# Shaping an antibody interface on N-acetylglutamate synthase

The surface this antibody Fv covers is a set of β-strands and their adjoining loops on a Bacteroidota N-acetylglutamate synthase, of which the sequence here may be a single domain. It mixes hydrophobic side chains with hydroxyl groups and charges.

Target sequence: MEPEINYHNKQFRVVFNSSAGEVDAGLVFTYRQNRHILTCSYAGGTILQGFILGKIDPANGNLDFVYQQINSAGVLSSGTCHSVPKVLPSGKLQLYESWKWTFGRSGKGTSILEEI

Starting design: VH: DVQLQESGPSLVKPSQTLSLTCSVTGDLRTFSGLSWIRKFPGNRLEYMGFVDDADDTYYNPSLKSRISITRDTSKNQYYLDLNSVTTEDTATYYCANLTLDYWGQGTLVTVSA VL: DIVLTQSPATLSVTPGNSVSLSCRASQSISDYLHWYQQKSHESPRLLIKYATTRESGIPSRFSGSGSGTDFTLSINSVETEDFGMYFCQQSYQYPLTFGGGTKLEIK

The predicted pose of the binder on its target:
């Protein structure tokens, strides 16, 4: 059995977001994994509270998830994301993400997350 | 790994459009977009902008409506167009990934009558 | 735009000695500060990301410190291959900006 990508208790920061603006300092995603289910509760920067619920493809570690959040301006929003992992030489992960807003905001884009 | 290579003319006349191509090879599954940066004589670096794989763009306000960054997914090529150039646009032009960890070799473009 | 001010502009050092290069930001950028080396006729090479994290393949004699507005790149026991230009770069907000550089040269 080949080693699978393990997301449990790994922490990620945003290193790129195509919504070219300020990167939210202090926003950290701590992923939890139960079998092939991914969850995350997040807060930081302008995000008061956010949640991820998704699934992990056991064959390649890809993530498909929905997210929802409320920001400091009181805006409630949600979207979907497809995330592709890359294992760096250090053994840490980068996540290449394609996201799309589905409620509260509009548009789509890309982001890159890196394991801390 | 990903390799980046700039190509295009080394000499452009004032008022013309500077057009450059960045060709991307290697493992493209995790390559999600491209940035352009230029280095002026005197070692000043300027971030010009990016295009991502959702066709979102960012352009440095210092370049305003003169800049266009586009891509052709069928060729794995990214393009820089800079309109109405002057001698002040003489620089070495680099392409890089979105996080600026991988850079091309750079190409010197001279704008001269 | 966020201005990054590097000092000194030129730093002369005898190989084997240690040096520190300064980068100061015009506003807090948290730890969103990166260091590059650029030798003559080469493209920039990422050394340190997020103020303190050494990029893979970079010798341990390079280290970074700081957060907020004041950042330092340290080179322990400079080697002859280390001479060249060093730039800091911020990724806190767009446009991304670079410092003016420090030239490290042989004394």
């Amino acid at each position: 059995m080949e080693p699978e990508i393990n997301y449990h208790n790994k922490q990620f920061r945003v290193v790129f977001n195509s919504s070219a603006g300020e990167v939210d300092a202090g926003l950290v995603f701590t992923y939890r994994q139960n079998r092939h289910i991914l969850t995350c509760s997040y807060a930081g920067g302008t995000i008061l509270q956010g949640f991820i619920l998704g699934k992990i493809d056991p064959a390649n570690g890809n993530l498909d998830f929905v997210y929802q959040q409320i920001n400091s301006a009181g805006v409630l929003s949600s979207g979907t994301c497809h995330s592709v992992p890359k294992v760096l030489p250090s053994g840490k992960l980068q996540l290449y993400e394609s996201w799309k807003w589905t409620f509260g905001r509009s548009g789509k884009g890309t982001s890159i997350l890196e394991e801390i | 790994d990903v390799q980046l290579q700039e190509s295009g003319p080394s000499l452009v006349k004032p008022s013309q459009t500077l057009s450059l191509t960045c060709s991307v090879t290697g493992d493209l599954r995790t390559f999600s977009g491209l940035s352009w940066i230029r280095k002026f004589p005197g070692n000043r670096l300027e971030y010009m902008g990016f295009v991502d794989d959702a066709d979102d763009t960012y352009y440095n306000p210092s370049l305003k409506s003169r800049i266009s960054i586009t891509r052709d997914t069928s060729k794995n090529q990214y393009y820089l167009d800079l309109n109405s150039v002057t001698t002040e646009d003489t620089a070495t032009y680099y392409c890089a990934n979105l996080t600026l960890d991988y850079w091309g070799q750079g190409t010197l473009v001279t704008v001269s009558a | 735009d966020i201005v990054l001010t590097q000092s000194p502009a030129t730093l002369s050092v005898t190989p084997g000695n240690s040096v520190s290069l300064s980068c100061r930001a015009s506003q807090s950028i948290s730890d969103y500060l990166h260091w590059y080396q650029q030798k003559s006729h080469e493209s920039p090479r990422l050394l340190i990301k997020y103020a303190t994290t050494r990029e893979s393949g970079i010798p341990s004699r390079f280290s970074g410190s700081g957060s907020g507005t004041d950042f330092t790149l340290s080179i322990n026991s400079v080697e002859t291959e280390d001479f060249g230009m060093y730039f800091c770069q911020q990724s806190y907000q767009y446009p991304l900006t670079f410092g003016g550089g420090t030239k490290l040269e042989i004394k």

No experiment stands behind these structures or binding outcomes; all are predictions. Binder residues carry H: for the heavy chain or L: for the light chain, and target residues have no prefix. Numbering is sequential along each chain and follows no antibody scheme.

At the start, CDR-H3 rests on Val15 and Phe16, CDR-H2 covers Phe16, Ser18, Ala20 and Thr110, and CDR-H1 meets Lys86 and Tyr96. The light chain pairs charges with Arg13 and Glu114 and lies against Val15, Ala20, Val23 and Ala25. Each round makes one change to the running best and is compared with it.

## The loop around Ser18 to Ala25

Round 1 makes L:p.Tyr92His in CDR-L3. Predicted binding verdict: steady. The tyrosine only grazes Val23 and Ala25, whereas histidine lies against Glu22, hydrogen-bonds to it and forms a backbone-to-backbone bond with Val23. L:Tyr32 also gains contact with Arg13. The new polar bonds may merely replace bonds to water. The starting design remains the running best.

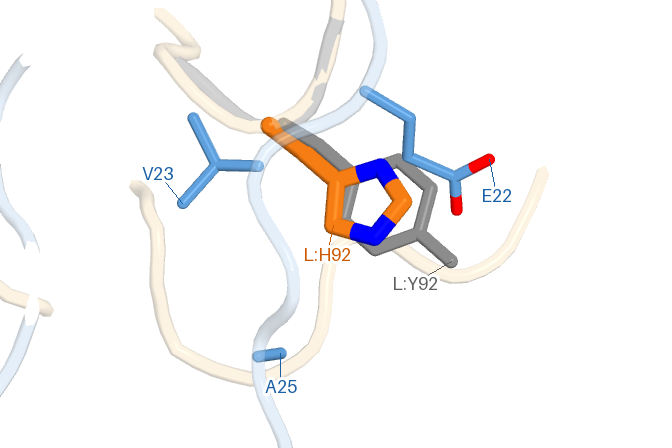
L:p.Tyr92His, with the old side chain in gray, the new one in orange, and target residues Glu22, Val23 and Ala25 in blue. Throughout, dashed lines are the polar contacts of just the one model drawn; some don't hold up in repeat predictions, and the text doesn't count them.

In round 2, according to the prediction, H:p.Asp52Gln in CDR-H2 makes the binder far worse at holding the target. Aspartate hydrogen-bonds to both Ser18 and Thr110, while glutamine touches both but bonds only to Thr110. H:Asp56 also loses Ser18, and H:Phe50 loses Ala20. A short carboxylate seems to fit between the two hydroxyl-bearing residues in a way the longer amide cannot, and aspartate stays.

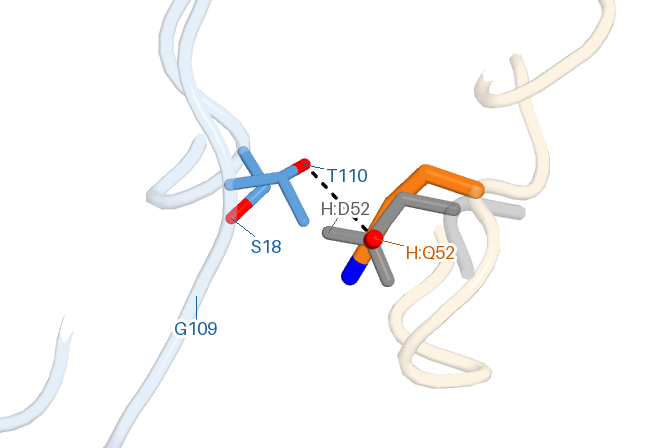
H:p.Asp52Gln beside target residues Ser18, Gly109 and Thr110.

If the binder takes on H:p.Asp53Asn, the neighbouring change of round 3, its predicted engagement with the target is enhanced. Neither side chain keeps a steady target contact, but H:Asp52 gains a hydrogen bond to the Thr110 backbone. The effect is presumably indirect: removing one charge from an aspartate-rich loop may ease repulsion within it. This variant becomes the running best.

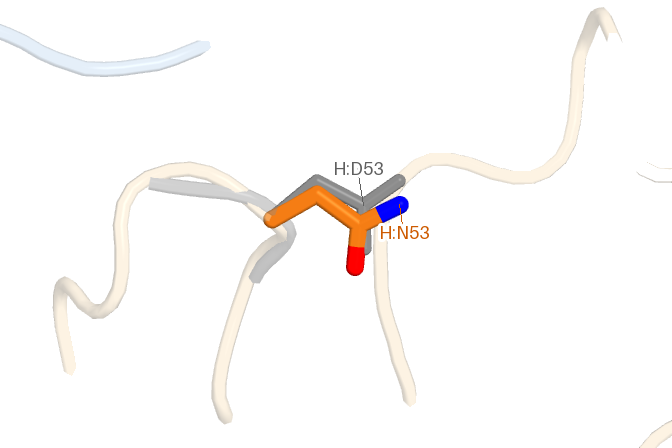
H:p.Asp53Asn, with no target residue near enough to be drawn.

## The strands bearing Arg13, Lys86 and Gly109

Round 4 makes L:p.Asp31Ser in CDR-L1. Computed binding verdict: worsened. Aspartate forms a salt bridge with Arg13, which the short, neutral serine scarcely reaches. No other contact shifts, so the missing charge pair is the likely cause. Aspartate is retained.

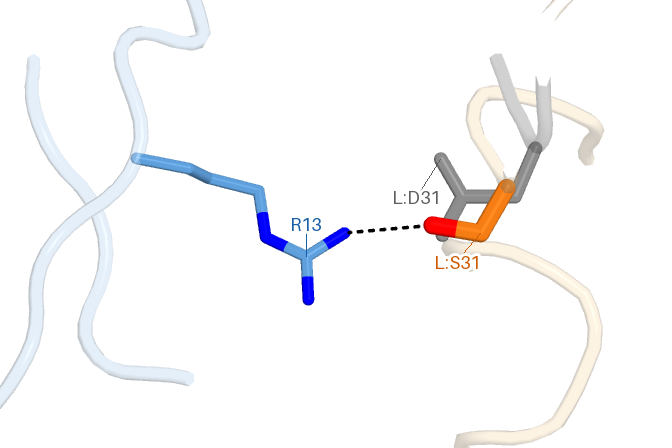
L:p.Asp31Ser next to target residue Arg13.

In round 5, the prediction is that H:p.Thr30Leu in CDR-H1 leaves the binder worse at holding the target. Both side chains rest against Lys86 and Tyr96, but with leucine, H:Asp52 loses its bond to the Thr110 backbone. The extra bulk may nudge the heavy-chain loops out of position without adding a partner. Threonine stays.

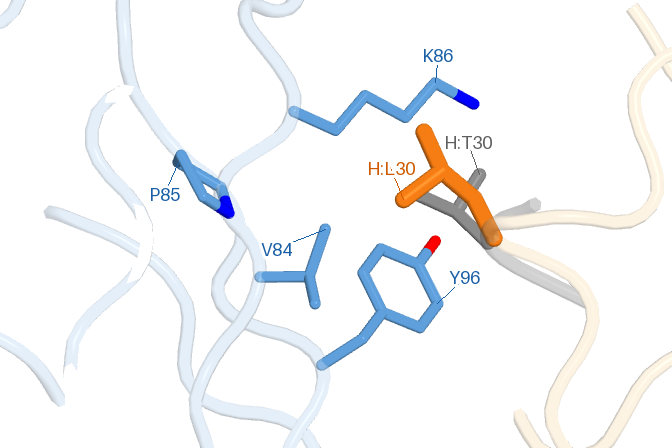
H:p.Thr30Leu with target residues Val84, Pro85, Lys86 and Tyr96.

If the binder takes on H:p.Ala54Gly in CDR-H2, as in round 6, its engagement is expected to be impaired. Alanine sits against Gly109, whose lack of a side chain allows a close approach. A glycine in the binder loses that contact, and H:Asp52 gives up its bonds to Ser18 and the Thr110 backbone, along with its packing against Thr110. Removing the methyl group probably loosens the loop as well as shrinking its surface. The change is dropped.

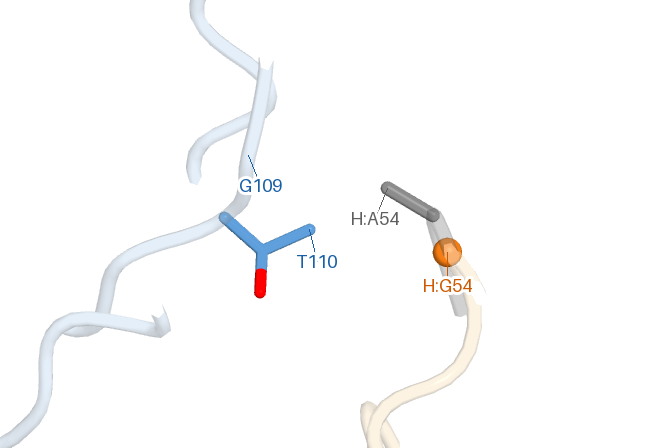
H:p.Ala54Gly opposite target residues Gly109 and Thr110.

## The stretch from Phe16 to Ser18

Round 7 makes L:p.Tyr94Arg in CDR-L3. Modelled binding verdict: improved. In the running best, tyrosine only brushes Phe16 and Gly21, while arginine hydrogen-bonds to the Asn17 backbone. Its long side chain ends in several hydrogen-bond donors, which plausibly suit an exposed backbone carbonyl.

Elsewhere, H:Asp52 settles against Phe16 and L:Lys49 against Glu114. H:Phe50 loses contact with Ser18, H:Asp56 its bond to Ser18, and H:Asp52 its bond to the Thr110 backbone, so that backbone bond alone does not decide the ranking. Arginine is carried forward alongside H:Asn53.

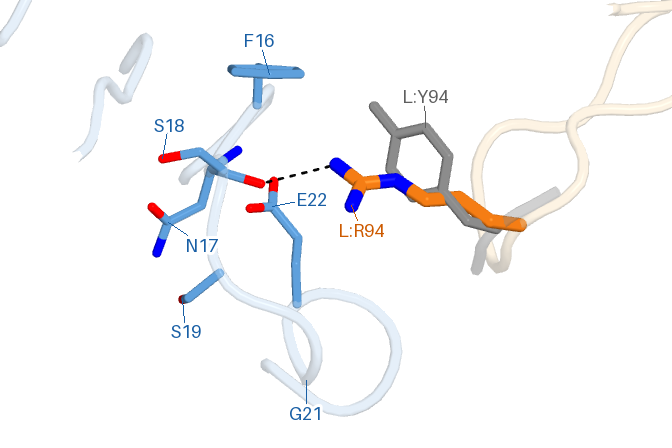
L:p.Tyr94Arg among target residues including Phe16, Asn17, Ser18 and Gly21.

In round 8, according to the prediction, L:p.Arg94Trp makes the binder much worse at holding the target. Tryptophan lies against Phe16 but gives up the Asn17 backbone bond. Surrounding contacts are reshuffled: H:Phe50 returns to Ser18, for example, while H:Asp52 leaves Phe16. With both tyrosine and tryptophan ranking below arginine, this position appears to prefer a flexible donor to an aromatic ring. Arginine stays.

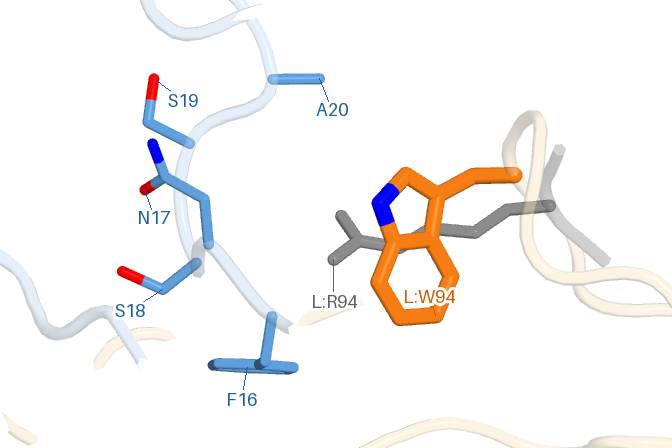
L:p.Arg94Trp along target residues Phe16 to Ala20.

If the binder takes on H:p.Asp56Val in CDR-H2, the change in round 9, its modelled engagement is enhanced. By now the aspartate touches Ser18 without hydrogen-bonding to it, and valine keeps that contact. H:Phe50 and H:Asp52 close against Ser18, and H:Asp52 regains the Thr110 backbone bond, although the packing gained at Phe16 and Glu114 in round 7 goes.

Stripping water from a carboxylate is costly when no bond repays it, so valine may cover the same spot more cheaply. It also removes another charge from this loop. The change joins the running best.

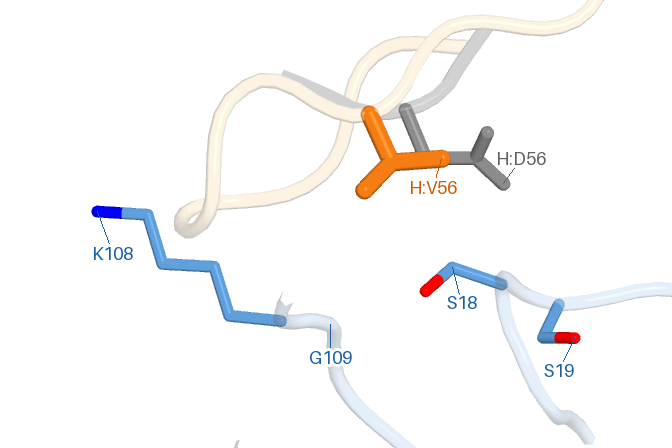
H:p.Asp56Val near target residues Ser18, Ser19, Lys108 and Gly109.

## The basic side chains Lys108, Lys86 and Arg13

Round 10 makes H:p.Ala54Glu. Predicted binding verdict: steady. Alanine now contacts Lys108 as well as Gly109, and glutamate keeps both while adding a salt bridge to Lys108. L:Arg94 picks up Ala20, and L:Ser56 leaves Pro89. A bridge to a mobile lysine may only just repay the cost of ordering and desolvating both partners. Alanine remains.

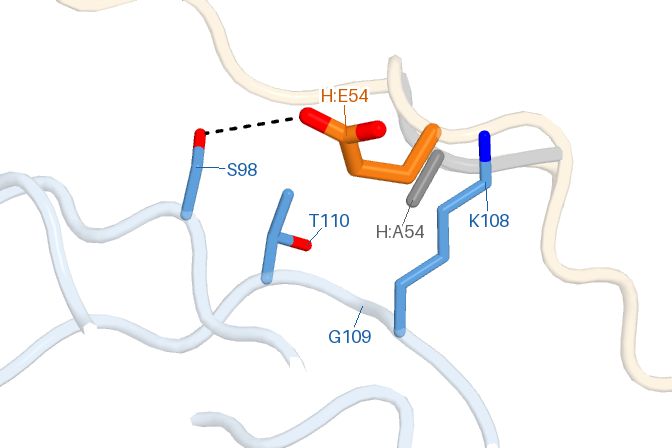
H:p.Ala54Glu with target residues Ser98, Lys108, Gly109 and Thr110.

In round 11, H:p.Thr30Val is predicted to make the binder no better or worse at holding the target. Valine has nearly the shape of threonine and meets the same Lys86 and Tyr96, which suggests that the hydroxyl is dispensable. A salt bridge appears between H:Asp1 and Lys86 without evident benefit. The running best keeps threonine.

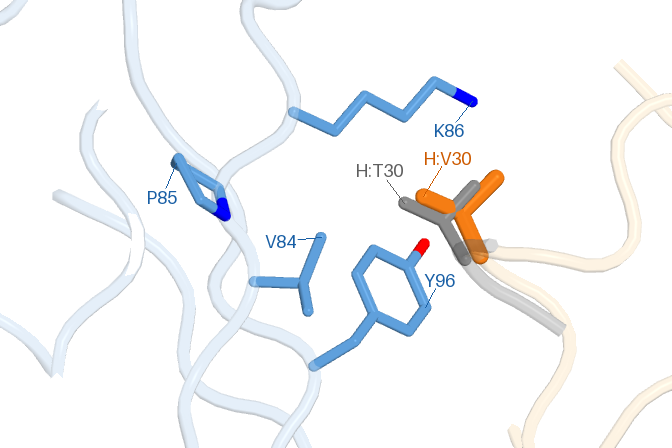
H:p.Thr30Val beside target residues Val84, Pro85, Lys86 and Tyr96.

If the binder takes on L:p.Tyr32His in CDR-L1, as in round 12, its engagement is expected to be preserved. At this stage tyrosine hydrogen-bonds to Arg13, whereas histidine makes only glancing contact. That bond seems to add little, perhaps because L:Asp31 already pairs with the arginine. The change is not adopted.

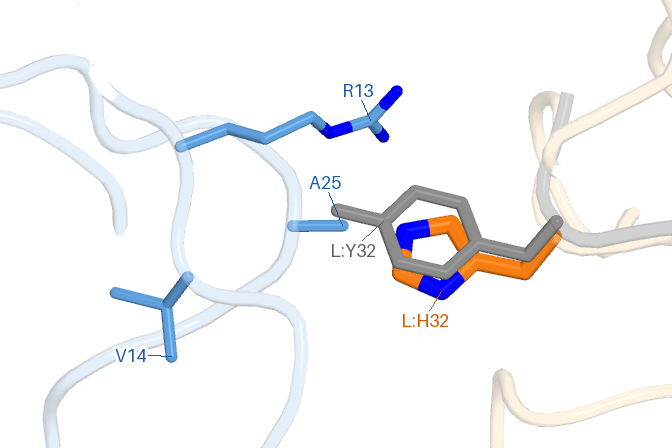
L:p.Tyr32His near target residues Arg13, Val14 and Ala25.

Round 13 makes H:p.Thr30Ala. Computed binding verdict: steady. Even a methyl group maintains the contacts with Lys86 and Tyr96. Alanine and valine both match threonine, while leucine falls behind it in an earlier running best, so the position appears to set a size limit more than a demand for particular chemistry. Threonine stays.

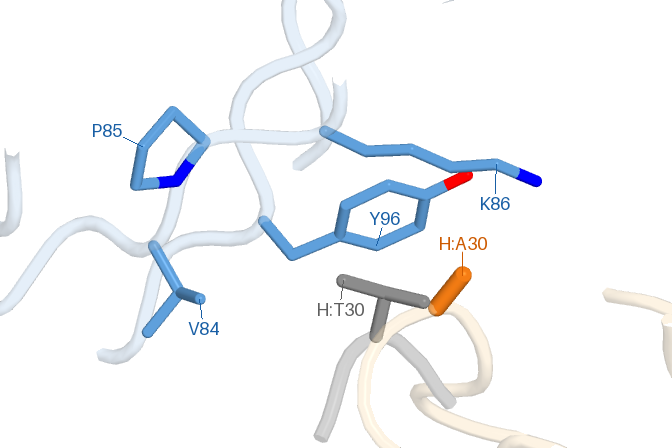
H:p.Thr30Ala facing target residues Val84, Pro85, Lys86 and Tyr96.

## Light-chain contacts at Pro89 and Arg13

In round 14, according to the prediction, L:p.Ser56Pro in CDR-L2 leaves the binder's hold about the same. Serine and proline both lean on Pro89, and no other contact shifts. Neither losing the hydroxyl nor restricting the backbone seems to matter here, and serine is kept.

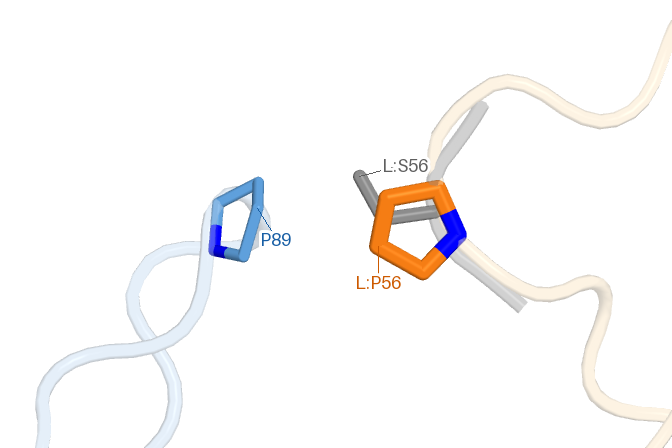
L:p.Ser56Pro next to target residue Pro89.

With L:p.Ser56Ile in round 15, the binder's predicted engagement is preserved. Isoleucine offers a branched hydrocarbon to the Pro89 ring, a reasonable chemical match, but it finds no partner beyond the one serine already has. The running best is unchanged.

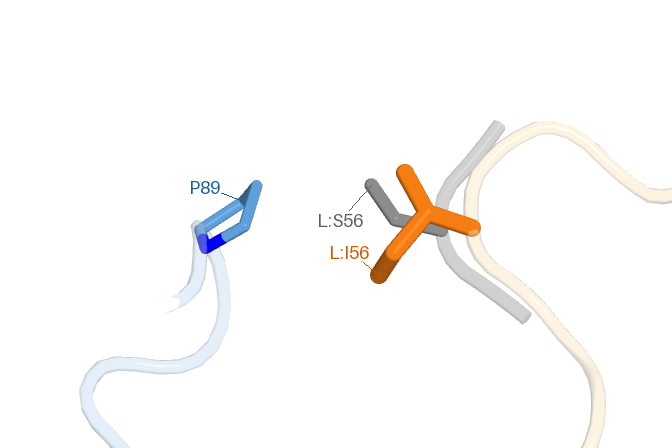
L:p.Ser56Ile opposite target residue Pro89.

Round 16 makes L:p.Ser56Phe. Modelled binding verdict: steady. The aromatic ring also touches only Pro89. When such different side chains rank alike, the position probably lies at an open edge of the interface, where extra bulk points into solvent. Serine remains.

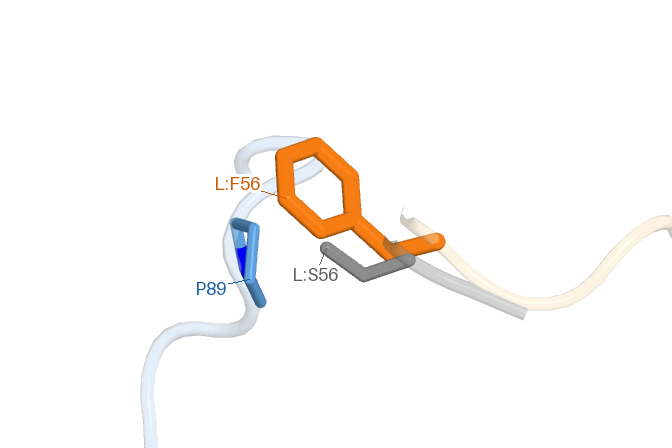
L:p.Ser56Phe beside target residue Pro89.

In round 17, L:p.Tyr32Thr is predicted to make the binder neither better nor worse at holding the target. Like histidine, threonine loses the hydrogen bond to Arg13 and hardly reaches that residue. The result suggests that the aromatic ring is as dispensable as the bond. Tyrosine is retained.

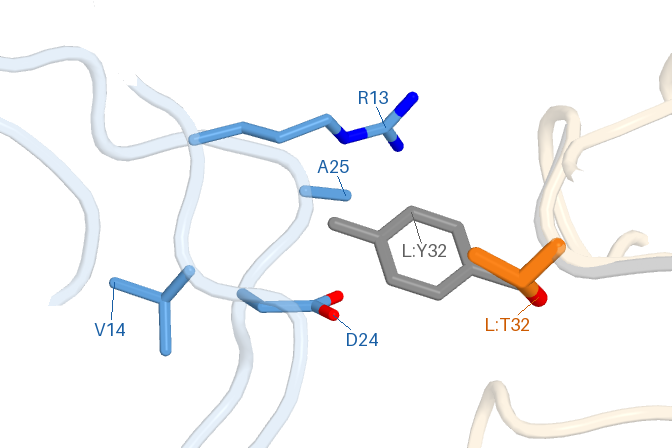
L:p.Tyr32Thr with target residues Arg13, Val14, Asp24 and Ala25.

## The interface as a whole

The best design of the series is the one from round 9, carrying H:p.Asp53Asn, L:p.Tyr94Arg and H:p.Asp56Val. Its predicted binding ranks far above that of the start, and its interface is modelled with confidence.

Final design: VH: DVQLQESGPSLVKPSQTLSLTCSVTGDLRTFSGLSWIRKFPGNRLEYMGFVDNADVTYYNPSLKSRISITRDTSKNQYYLDLNSVTTEDTATYYCANLTLDYWGQGTLVTVSA VL: DIVLTQSPATLSVTPGNSVSLSCRASQSISDYLHWYQQKSHESPRLLIKYATTRESGIPSRFSGSGSGTDFTLSINSVETEDFGMYFCQQSYQRPLTFGGGTKLEIK

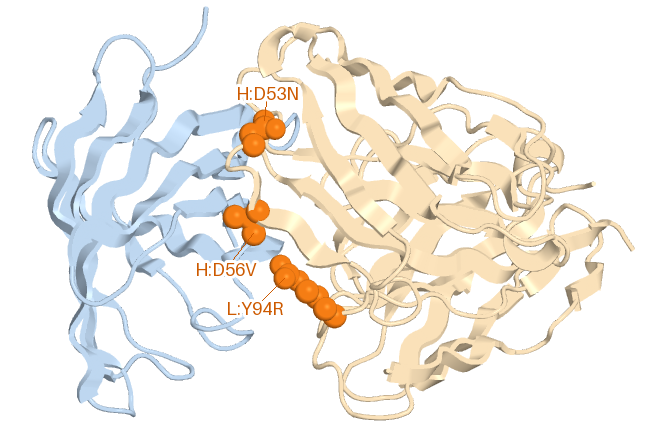
The final complex, with the target in pale blue, the binder in pale orange and the side chains that differ from the start as orange spheres.

The predictions favor a binder that combines hydrophobic cover of Val15 and Phe16 with well-placed polar groups. H:Phe50, H:Leu98, H:Thr99 and L:Tyr50 supply the cover, and L:Lys49 pairs with Glu114, although no round tests these positions. Among those tested, the preferences are for a short carboxylate at H:52 between Ser18 and Thr110, an acid at L:31 facing Arg13, and arginine at L:94, which bonds to the backbone of both Asn17 and Ser18 in the final model. Around H:Asp52, neutral residues are favored over further aspartates, with asparagine at H:53 and valine at H:56.

The same predictions argue against glutamine at H:52, glycine at H:54, serine at L:31 and large aromatics at L:94. H:30 is best kept small, as alanine, valine or threonine instead of leucine. L:32, L:56 and L:92 accept every replacement tried, and H:54 accepts glutamate, but none of these changes raises predicted affinity, even when it adds a hydrogen bond or a salt bridge.